The target is the NYN domain-containing protein from Ignavibacteria bacterium.

Target sequence: MKTIIIDGNNLLHKIRHIKEMHSYDKAGAAFALRDFVRSRYKAKANIIIVFDGHGNNEGKSVIYSGSVTADTIIREKIEQAKNSRGLVIVSSDAGITDLARVCGCEIIKSENFAKSLTEDAKSPANNKNVNELFEKPDRVSKKEVEEFKKYFS

Starting minibinder sequence: SFSRRREVRRLRRRLRKARSDDEAYEVYLEWYRDVRGHLSRRAQRFLERLLVLASEDPEYLAILREVFQ

Predicted structure:
Amino acid sequence: MKTIIIDGNNLLHKIRHIKEMHSYDKAGAAFALRDFVRSRYKAKANIIIVFDGHGNNEGKSVIYSGSVTADTIIREKIEQAKNSRGLVIVSSDAGITDLARVCGCEIIKSENFAKSLTEDAKSPANNKNVNELFEKPDRVSKKEVEEFKKYFS
Amino acid sequence: SFSRRREVRRLRRRLRKARSDDEAYEVYLEWYRDVRGHLSRRAQRFLERLLVLASEDPEYLAILREVFQ
């Protein structure tokens, strides 16, 4: 059984009616996203949705990051995973997806995940041009290289 | 406890055994996966970017070698 970790704020902004709700009812938008995903995601999976800020957690399935960012929580979950191949990361944030790529996790861009839930289409999920679907990271600078040569010396 | 200098020395020993750029790249990946939780957030982001770039461009593999020189 796969575990799917969803960058909640990143995903909700890809679903118009939930994005609109978030502007006036953040807690309601989070519940709406959870219900939307659960009702439309057809495969068996352990689904975890992570949101920025403070709110009421729902067991392990809805997590609020509190005083840290959702990015931090998601990165910790990737780092702590026993088997990265059983882990699917839903996000379009490069800070999350670069780590997921390095760790060998399966990655789905938030906009593609949202489309798969809203189109009611049978499995467009095999549109896997993984390298074409993700932007290359920004180049590393000479200043950064010198900084980290020192850090690793 | 964690020692960054010791882990970098271990990385260098493994790199000396690599017979190709592809083998060296896998050594960097495995090493990073093992030590990432102990590094600063800035170092994590830097190495993740560099590893992604190096997966497709040998000039960035050379930069990895420079960083751990």
């Amino acid at each position: 059984m796969k575990t799917i970790i969803i960058d909640g704020n990143n995903l909700l902004h890809k679903i118009r009616h939930i994005k609109e709700m978030h502007s006036y009812d953040k807690a309601g938008a989070a519940f709406a996203l959870r219900d939307f995903v659960r009702s439309r995601y057809k495969a068996k999976a352990n689904i975890i949705i992570v949101f920025d800020g403070h709110g009421n957690n729902e067991g392990k399935s809805v997590i609020y990051s509190g005083s840290v960012t959702a990015d931090t929580i998601i990165r910790e979950k990737i780092e702590q995973a026993k088997n990265s191949r059983g882990l699917v990361i839903v996000s379009s944030d490069a800070g999350i997806t670069d780590l997921a790529r390095v760790c060998g996790c399966e990655i789905i861009k938030s906009e593609n995940f949202a489309k798969s839930l809203t189109e009611d289409a049978k499995s467009p999920a095999n549109n896997k041009n993984v390298n074409e679907l993700f932007e290359k990271p920004d180049r590393v600078s000479k200043k950064e290289v010198e900084e980290f040569k020192k850090y690793f010396s | 406890s964690f020692s960054r200098r010791r882990e970098v020395r271990r990385l260098r020993r493994r790199l000396r055994k690599a017979r190709s750029d592809d083998e060296a790249y896998e050594v960097y990946l495995e090493w990073y996966r093992d030590v990432r939780g102990h590094l600063s957030r800035r170092a994590q982001r830097f190495l993740e970017r560099l590893l992604v770039l190096a997966s497709e461009d040998p000039e960035y593999l050379a930069i990895l070698r420079e960083v751990f020189q």

All structures and binding effects described here were predicted by computation, not measured.

## Trial 1: Positions 44 and 53

The starting design, the first template, received p.Gln44Arg/p.Leu53Met in helix 3. Gln44 had hydrogen-bonded to target Arg75, and Leu53 had rested against target Pro137. Predicted affinity fell. Met53 added contact with target Val140, while Arg44 formed a salt bridge to target Glu79 but sat near Arg75. Repulsion between the arginines may have outweighed the gains.

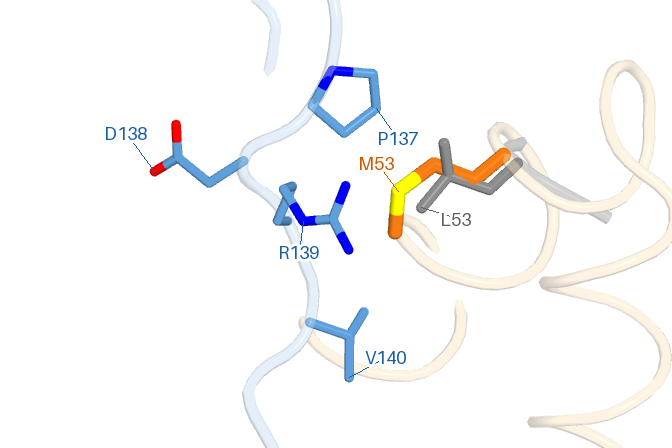
Replacement p.Leu53Met beside target Pro137 to Val140, with the old side chain gray, the new one orange and target residues blue. Here and below, any dashes link polar atoms that lie close in one sampled model; a bond that most other predictions lack is treated as absent in the text.

## Trial 2: Positions 44 and 46

In p.Gln44Leu/p.Phe46Met, the glutamine bonded to target Arg75 changed alongside a ring lying against target Val140, Glu144, Val145 and Phe148. The pair lowered predicted affinity. Leu44 only grazed the target, while Met46 kept those neighbours except Val145. Leucine's side chain cannot hydrogen-bond, a plausible cost, though neither replacement was tested alone.

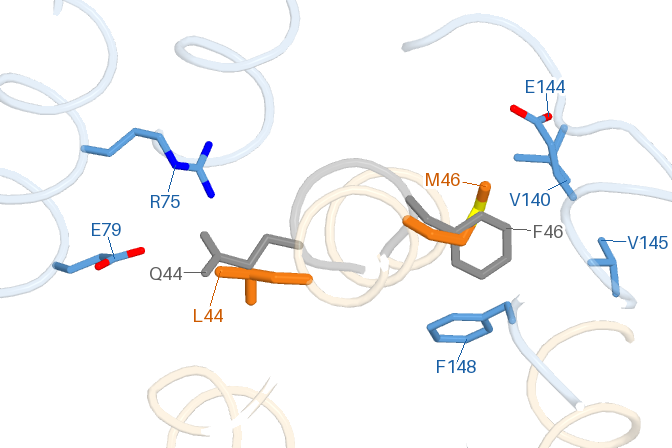
Replacements p.Gln44Leu/p.Phe46Met with target Arg75, Glu79, Val140 and Phe148.

## Trial 3: Positions 49 and 51

Next came p.Arg49Asn/p.Leu51Glu in helix 3. Arg49 had touched target Pro137, hydrogen-bonded to the backbone of Asp138 and Arg139, and paired with Glu144; Leu51 had met target Val102. Predicted affinity fell sharply. The binder shifted, Asn49 scarcely reached the target loop, and Glu51 found no steady partner. Shortening the arginine and placing a charge by a hydrophobic patch could both have contributed.

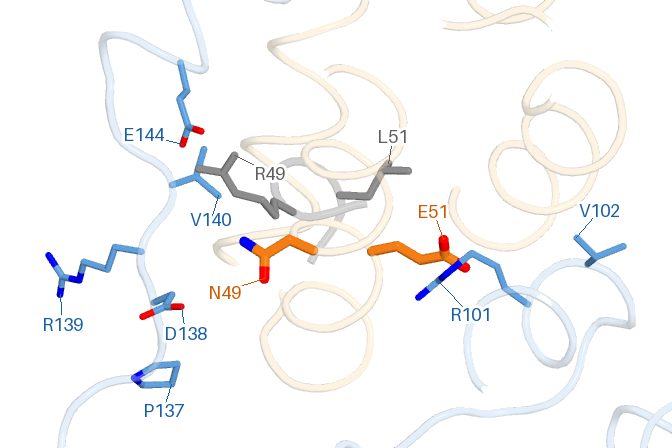
Replacements p.Arg49Asn/p.Leu51Glu with target Val102, Pro137 to Val140, and Glu144.

## Trial 4: Positions 32 and 41

Before p.Tyr32Trp/p.Arg41Gln, Tyr32 in helix 2 lay against target Val102, and Arg41 in helix 3 hydrogen-bonded to target Thr72 near Arg75. A large fall in predicted affinity followed. The binder could not be placed reliably, so no contacts explained the result.

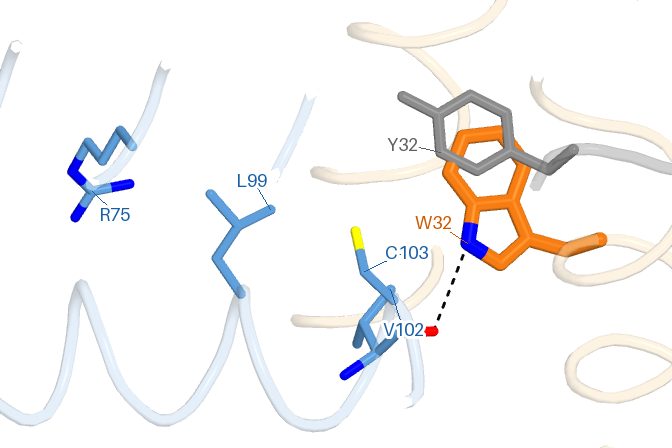
Replacement p.Tyr32Trp near target Arg75, Leu99, Val102 and Cys103.

## Trial 5: Positions 46 and 50

The pair p.Phe46Met/p.Leu50Asn altered helix 3 residues that shared target Val140, with Phe46 also reaching target Glu144, Val145 and Phe148. Predicted affinity held about level, and the template stayed. Met46 retained only Phe148, Asn50 brushed Val140, and binder Arg49 lost its bonds to the target loop and Glu144. Apparently neither the ring nor those bonds were indispensable.

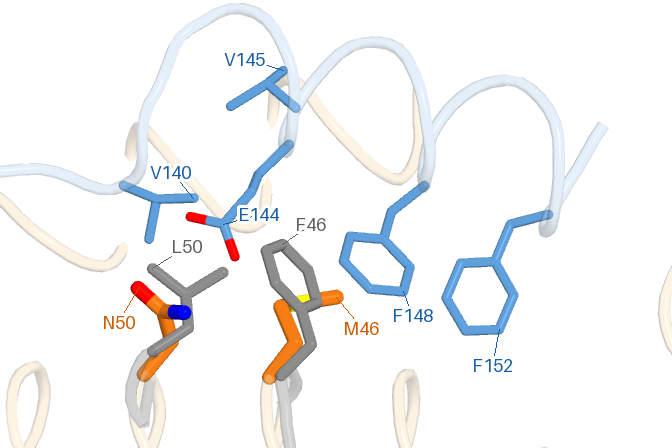
Replacements p.Phe46Met/p.Leu50Asn facing target Val140, Glu144, Val145 and Phe148.

## Trial 6: Positions 48 and 56

With p.Glu48Asp/p.Glu56Ala, two helix 3 acids changed. Glu48 had formed a salt bridge with target Arg75 while lying along Asp98, Leu99 and Val102; Glu56 had skimmed target Arg101 and Lys136. Predicted affinity went down. Ala56 made no stable contact, and Asp48 kept Asp98 and Leu99 but lost the bridge. Aspartate has the same charge on a shorter chain, suggesting that reach mattered.

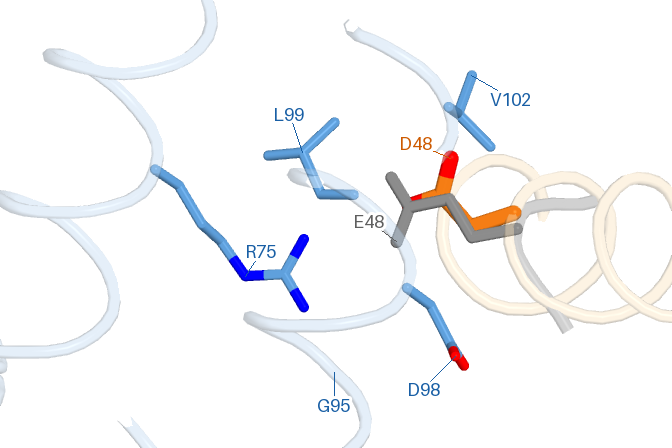
Replacement p.Glu48Asp among target Arg75, Asp98, Leu99 and Val102.

## Trial 7: Positions 4 and 45

This trial made p.Arg4Val/p.Arg45Tyr. In helix 1, Arg4 had touched target Tyr151 and Phe152, hydrogen-bonding to the former's backbone. In helix 3, Arg45 had paired with target Asp71 close to Arg75. Predicted affinity rose, and the variant became the template. Val4 kept Phe152, while Tyr45 settled against target Arg75 and Gly95. Trading charge repulsion for aromatic packing was a likely benefit, although the valine's share was unknown.

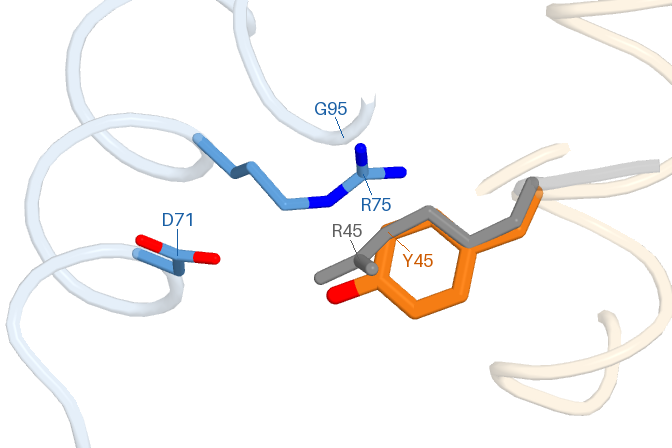
Replacement p.Arg45Tyr beside target Asp71, Arg75 and Gly95.

## Trial 8: Positions 29 and 40

The new template received p.Leu29Met/p.Ser40Thr. Leu29 in helix 2 had contacted target Val102, and loop residue Ser40 had held target Tyr151 through packing and a backbone hydrogen bond. Predicted affinity was essentially unchanged, and neither replacement was kept. Both new residues reproduced the old contacts, consistent with their similar chemistry.

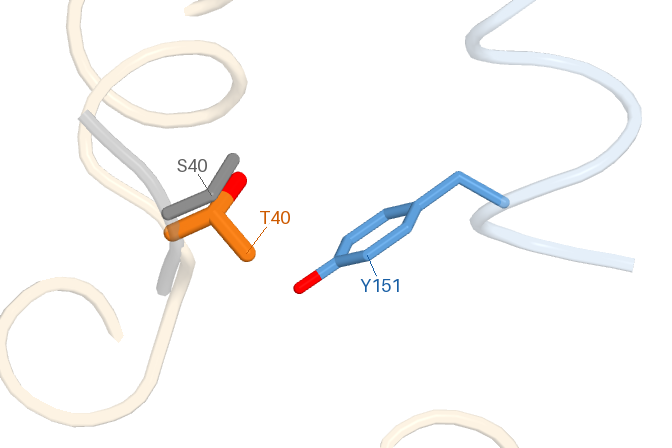
Replacement p.Ser40Thr next to target Tyr151.

## Trial 9: Positions 46 and 48

In p.Phe46Thr/p.Glu48Pro, the residues exchanged were the ring against target Phe148 and the acid paired with target Arg75. Predicted affinity dropped steeply. No dependable binding arrangement emerged. Proline may have distorted helix 3, and threonine offered less hydrophobic surface.

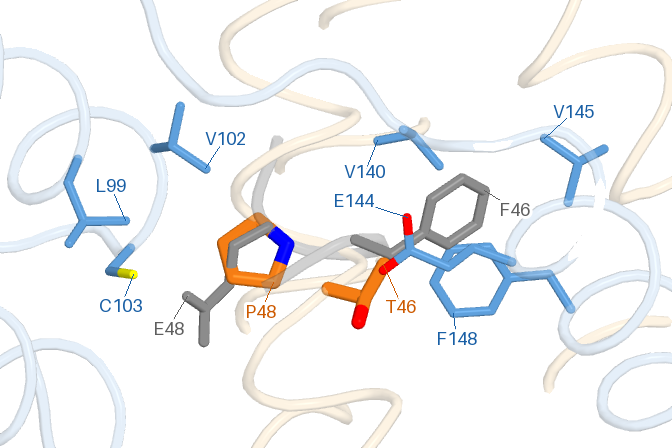
Replacements p.Phe46Thr/p.Glu48Pro with target Leu99, Val102, Val140 and Phe148.

## Trial 10: Positions 37 and 48

The replacements p.Gly37Pro/p.Glu48Gly involved a helix 2 glycine that grazed target Glu79 and, again, the partner of target Arg75. The fall in predicted affinity was large, and the binder's placement became uncertain. Besides removing the acid, the pair may have destabilized the helices, which generally accommodate proline and glycine poorly.

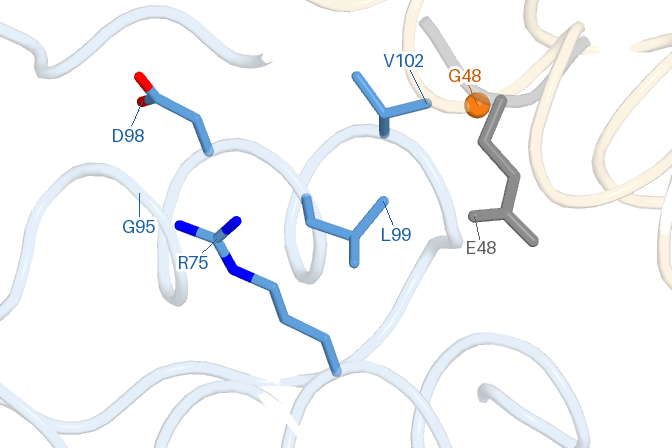
Replacement p.Glu48Gly near target Arg75, Asp98, Leu99 and Val102.

## Trial 11: Positions 36 and 68

Next was p.Arg36Trp/p.Phe68Tyr. Arg36 in helix 2 had bridged to target Glu79 and touched Leu99, near Arg75; Phe68 in helix 4 had leaned on target Phe152. Predicted affinity fell far below the template's. Without a trustworthy model of the complex, the cause stayed open: a lost salt bridge, added bulk or a hydroxyl in a hydrophobic contact were all possible.

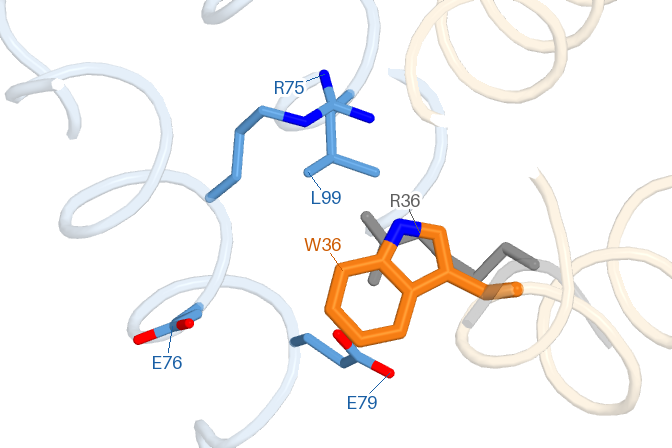
Replacement p.Arg36Trp, overlaid on the earlier design's pose, with target Arg75, Glu76, Glu79 and Leu99.

## Trial 12: Positions 48 and 49

Adjacent residues changed in p.Glu48Tyr/p.Arg49Asn. Glu48 had paired with target Arg75, while Arg49 had bonded to target Glu144 and the Arg139 backbone. This combination greatly lowered predicted affinity. The binder moved, leaving Tyr48 on target Val102 and Asn49 on target Pro137. Binder Gln44 and Tyr45 also lost Arg75, suggesting that the disruption spread through the group surrounding it.

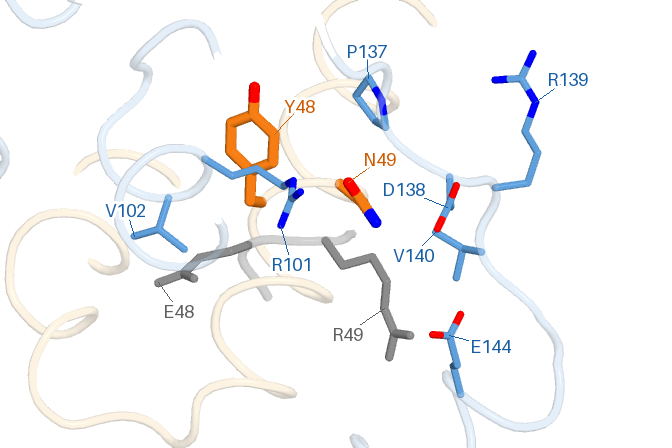
Replacements p.Glu48Tyr/p.Arg49Asn with target Val102, Pro137, Arg139 and Glu144.

## Trial 13: Positions 45 and 48

The pair p.Tyr45Arg/p.Glu48Ala exchanged the ring lying on target Arg75 and Gly95 and the acid bridging to that same arginine. Predicted affinity fell heavily. Arg45 paired with target Glu79, and Ala48 hardly reached target Leu99 and Val102. Binder Gln44 also lost its hydrogen bond, so a weakened hold on Arg75 was again a likely cause.

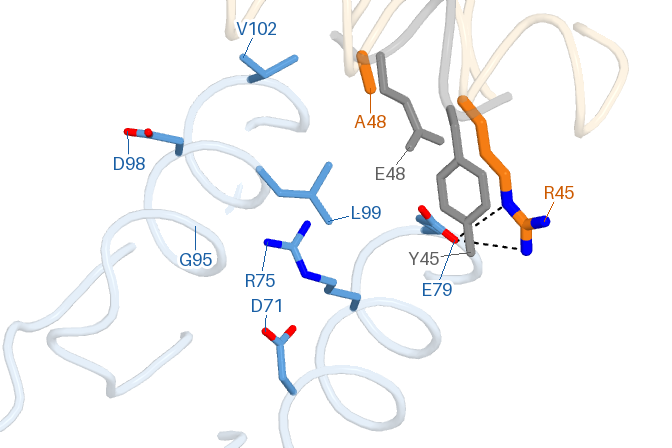
Replacements p.Tyr45Arg/p.Glu48Ala with target Asp71, Arg75, Glu79 and Leu99.

## Trial 14: Positions 33 and 55

Before p.Arg33Lys/p.Ser55Gly, Arg33 in helix 2 touched target Val102 and hydrogen-bonded to its backbone, while Ser55 in helix 3 had no steady partner. A rise in predicted affinity made this variant the template. Lys33 only brushed target Val102 and Cys103, and Gly55 made no lasting contact. Elsewhere, binder Arg49 gained a salt bridge to target Asp98, and binder Val4 and Arg42 reached target Tyr151 and Phe148, respectively, while binder Trp31 and Ser40 lost contacts. The replaced residues' own contacts did not explain the gain, which may have been indirect.

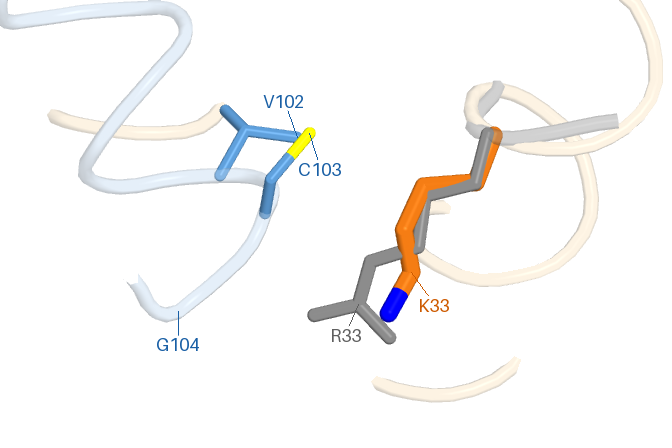
Replacement p.Arg33Lys beside target Val102, Cys103 and Gly104.

## Trial 15: Positions 29 and 46

This template received p.Leu29Phe/p.Phe46Leu. Leu29 had met target Val102, and Phe46 had spanned target Val140, Glu144, Val145 and Phe148. Predicted affinity fell by a wide margin. Phe29 still touched Val102, but Leu46 lost both target valines, and binder Arg42 and Ala43 came away from Phe148. Branched leucine may have fitted less well than the flexible methionine tolerated earlier, though Phe29 could also have contributed.

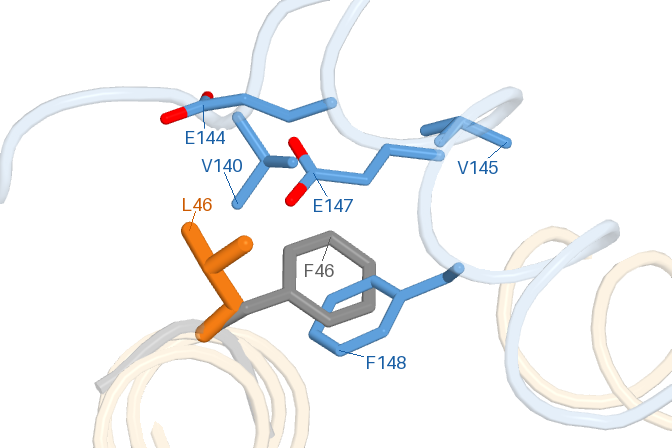
Replacement p.Phe46Leu facing target Val140, Glu144, Val145 and Phe148.

## Trial 16: Positions 46 and 50

In p.Phe46Leu/p.Leu50Ala, the same ring changed together with the leucine resting on target Val140. There was a steep fall in predicted affinity. Leu46 again kept only target Glu144 and Phe148, and Ala50 made marginal contact with Val140. Since trial 5 shed similar contacts without penalty, leucine's shape at position 46 seemed a likelier cause than lost contact alone.

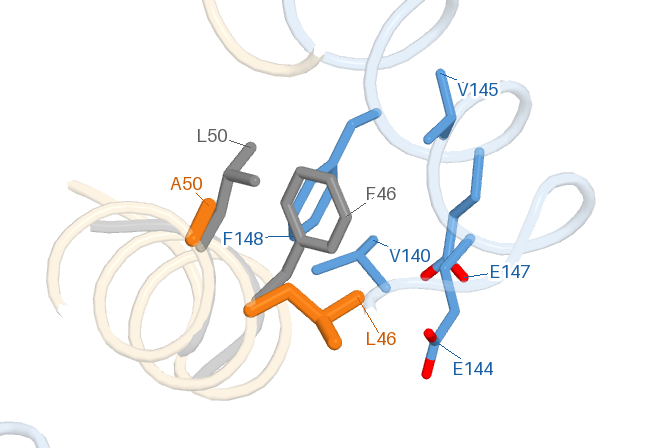
Replacements p.Phe46Leu/p.Leu50Ala with target Val140, Glu144, Val145 and Phe148.

## The best design and what the predictions favored

The best design carried p.Arg4Val/p.Arg33Lys/p.Arg45Tyr/p.Ser55Gly, from trials 7 and 14. Its predicted affinity was far above the starting design's, and its interface was modelled with confidence.

Final sequence: SFSVRREVRRLRRRLRKARSDDEAYEVYLEWYKDVRGHLSRRAQYFLERLLVLAGEDPEYLAILREVFQ

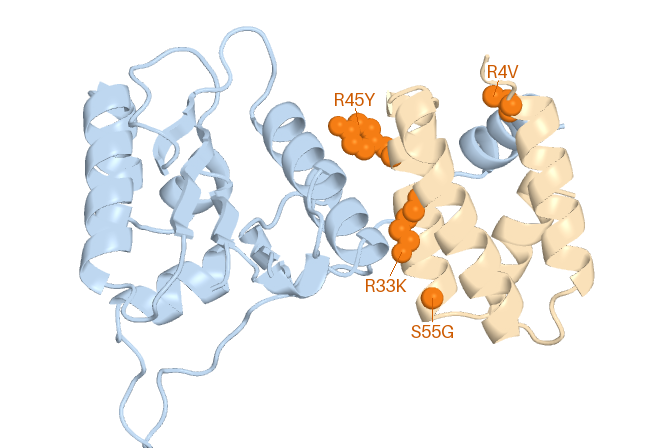
The final complex, with the target pale blue, the binder pale orange and side chains that differ from the start as orange spheres.

The predictions favored a binder whose helix 3 surrounded target Arg75 with complementary groups: a hydrogen-bonding glutamine at 44, a tyrosine at 45 that finally also bonded to target Asp71, and a glutamate at 48 long enough for a salt bridge. Every variant lacking Glu48 lost predicted affinity, although replacements always came in pairs, so individual roles remained inferences.

Hydrophobic contacts flanked this group. Binder position 46 suited phenylalanine against target Phe148, with methionine tolerated in one pairing. Binder Leu29, Tyr32 and Leu51 covered target Val102, while binder Val4, Val8, Leu39, Leu47, Val67 and Phe68 gathered around target Phe152. At binder position 49, a long, positive arginine able to reach several target acids appeared preferable to asparagine.

The predictions argued against arginine at binder positions 44 or 45, leucine or threonine at 46, a shortened or missing acid at 48, charge at 51, tryptophan at 32 or 36, and proline within the contacting helices.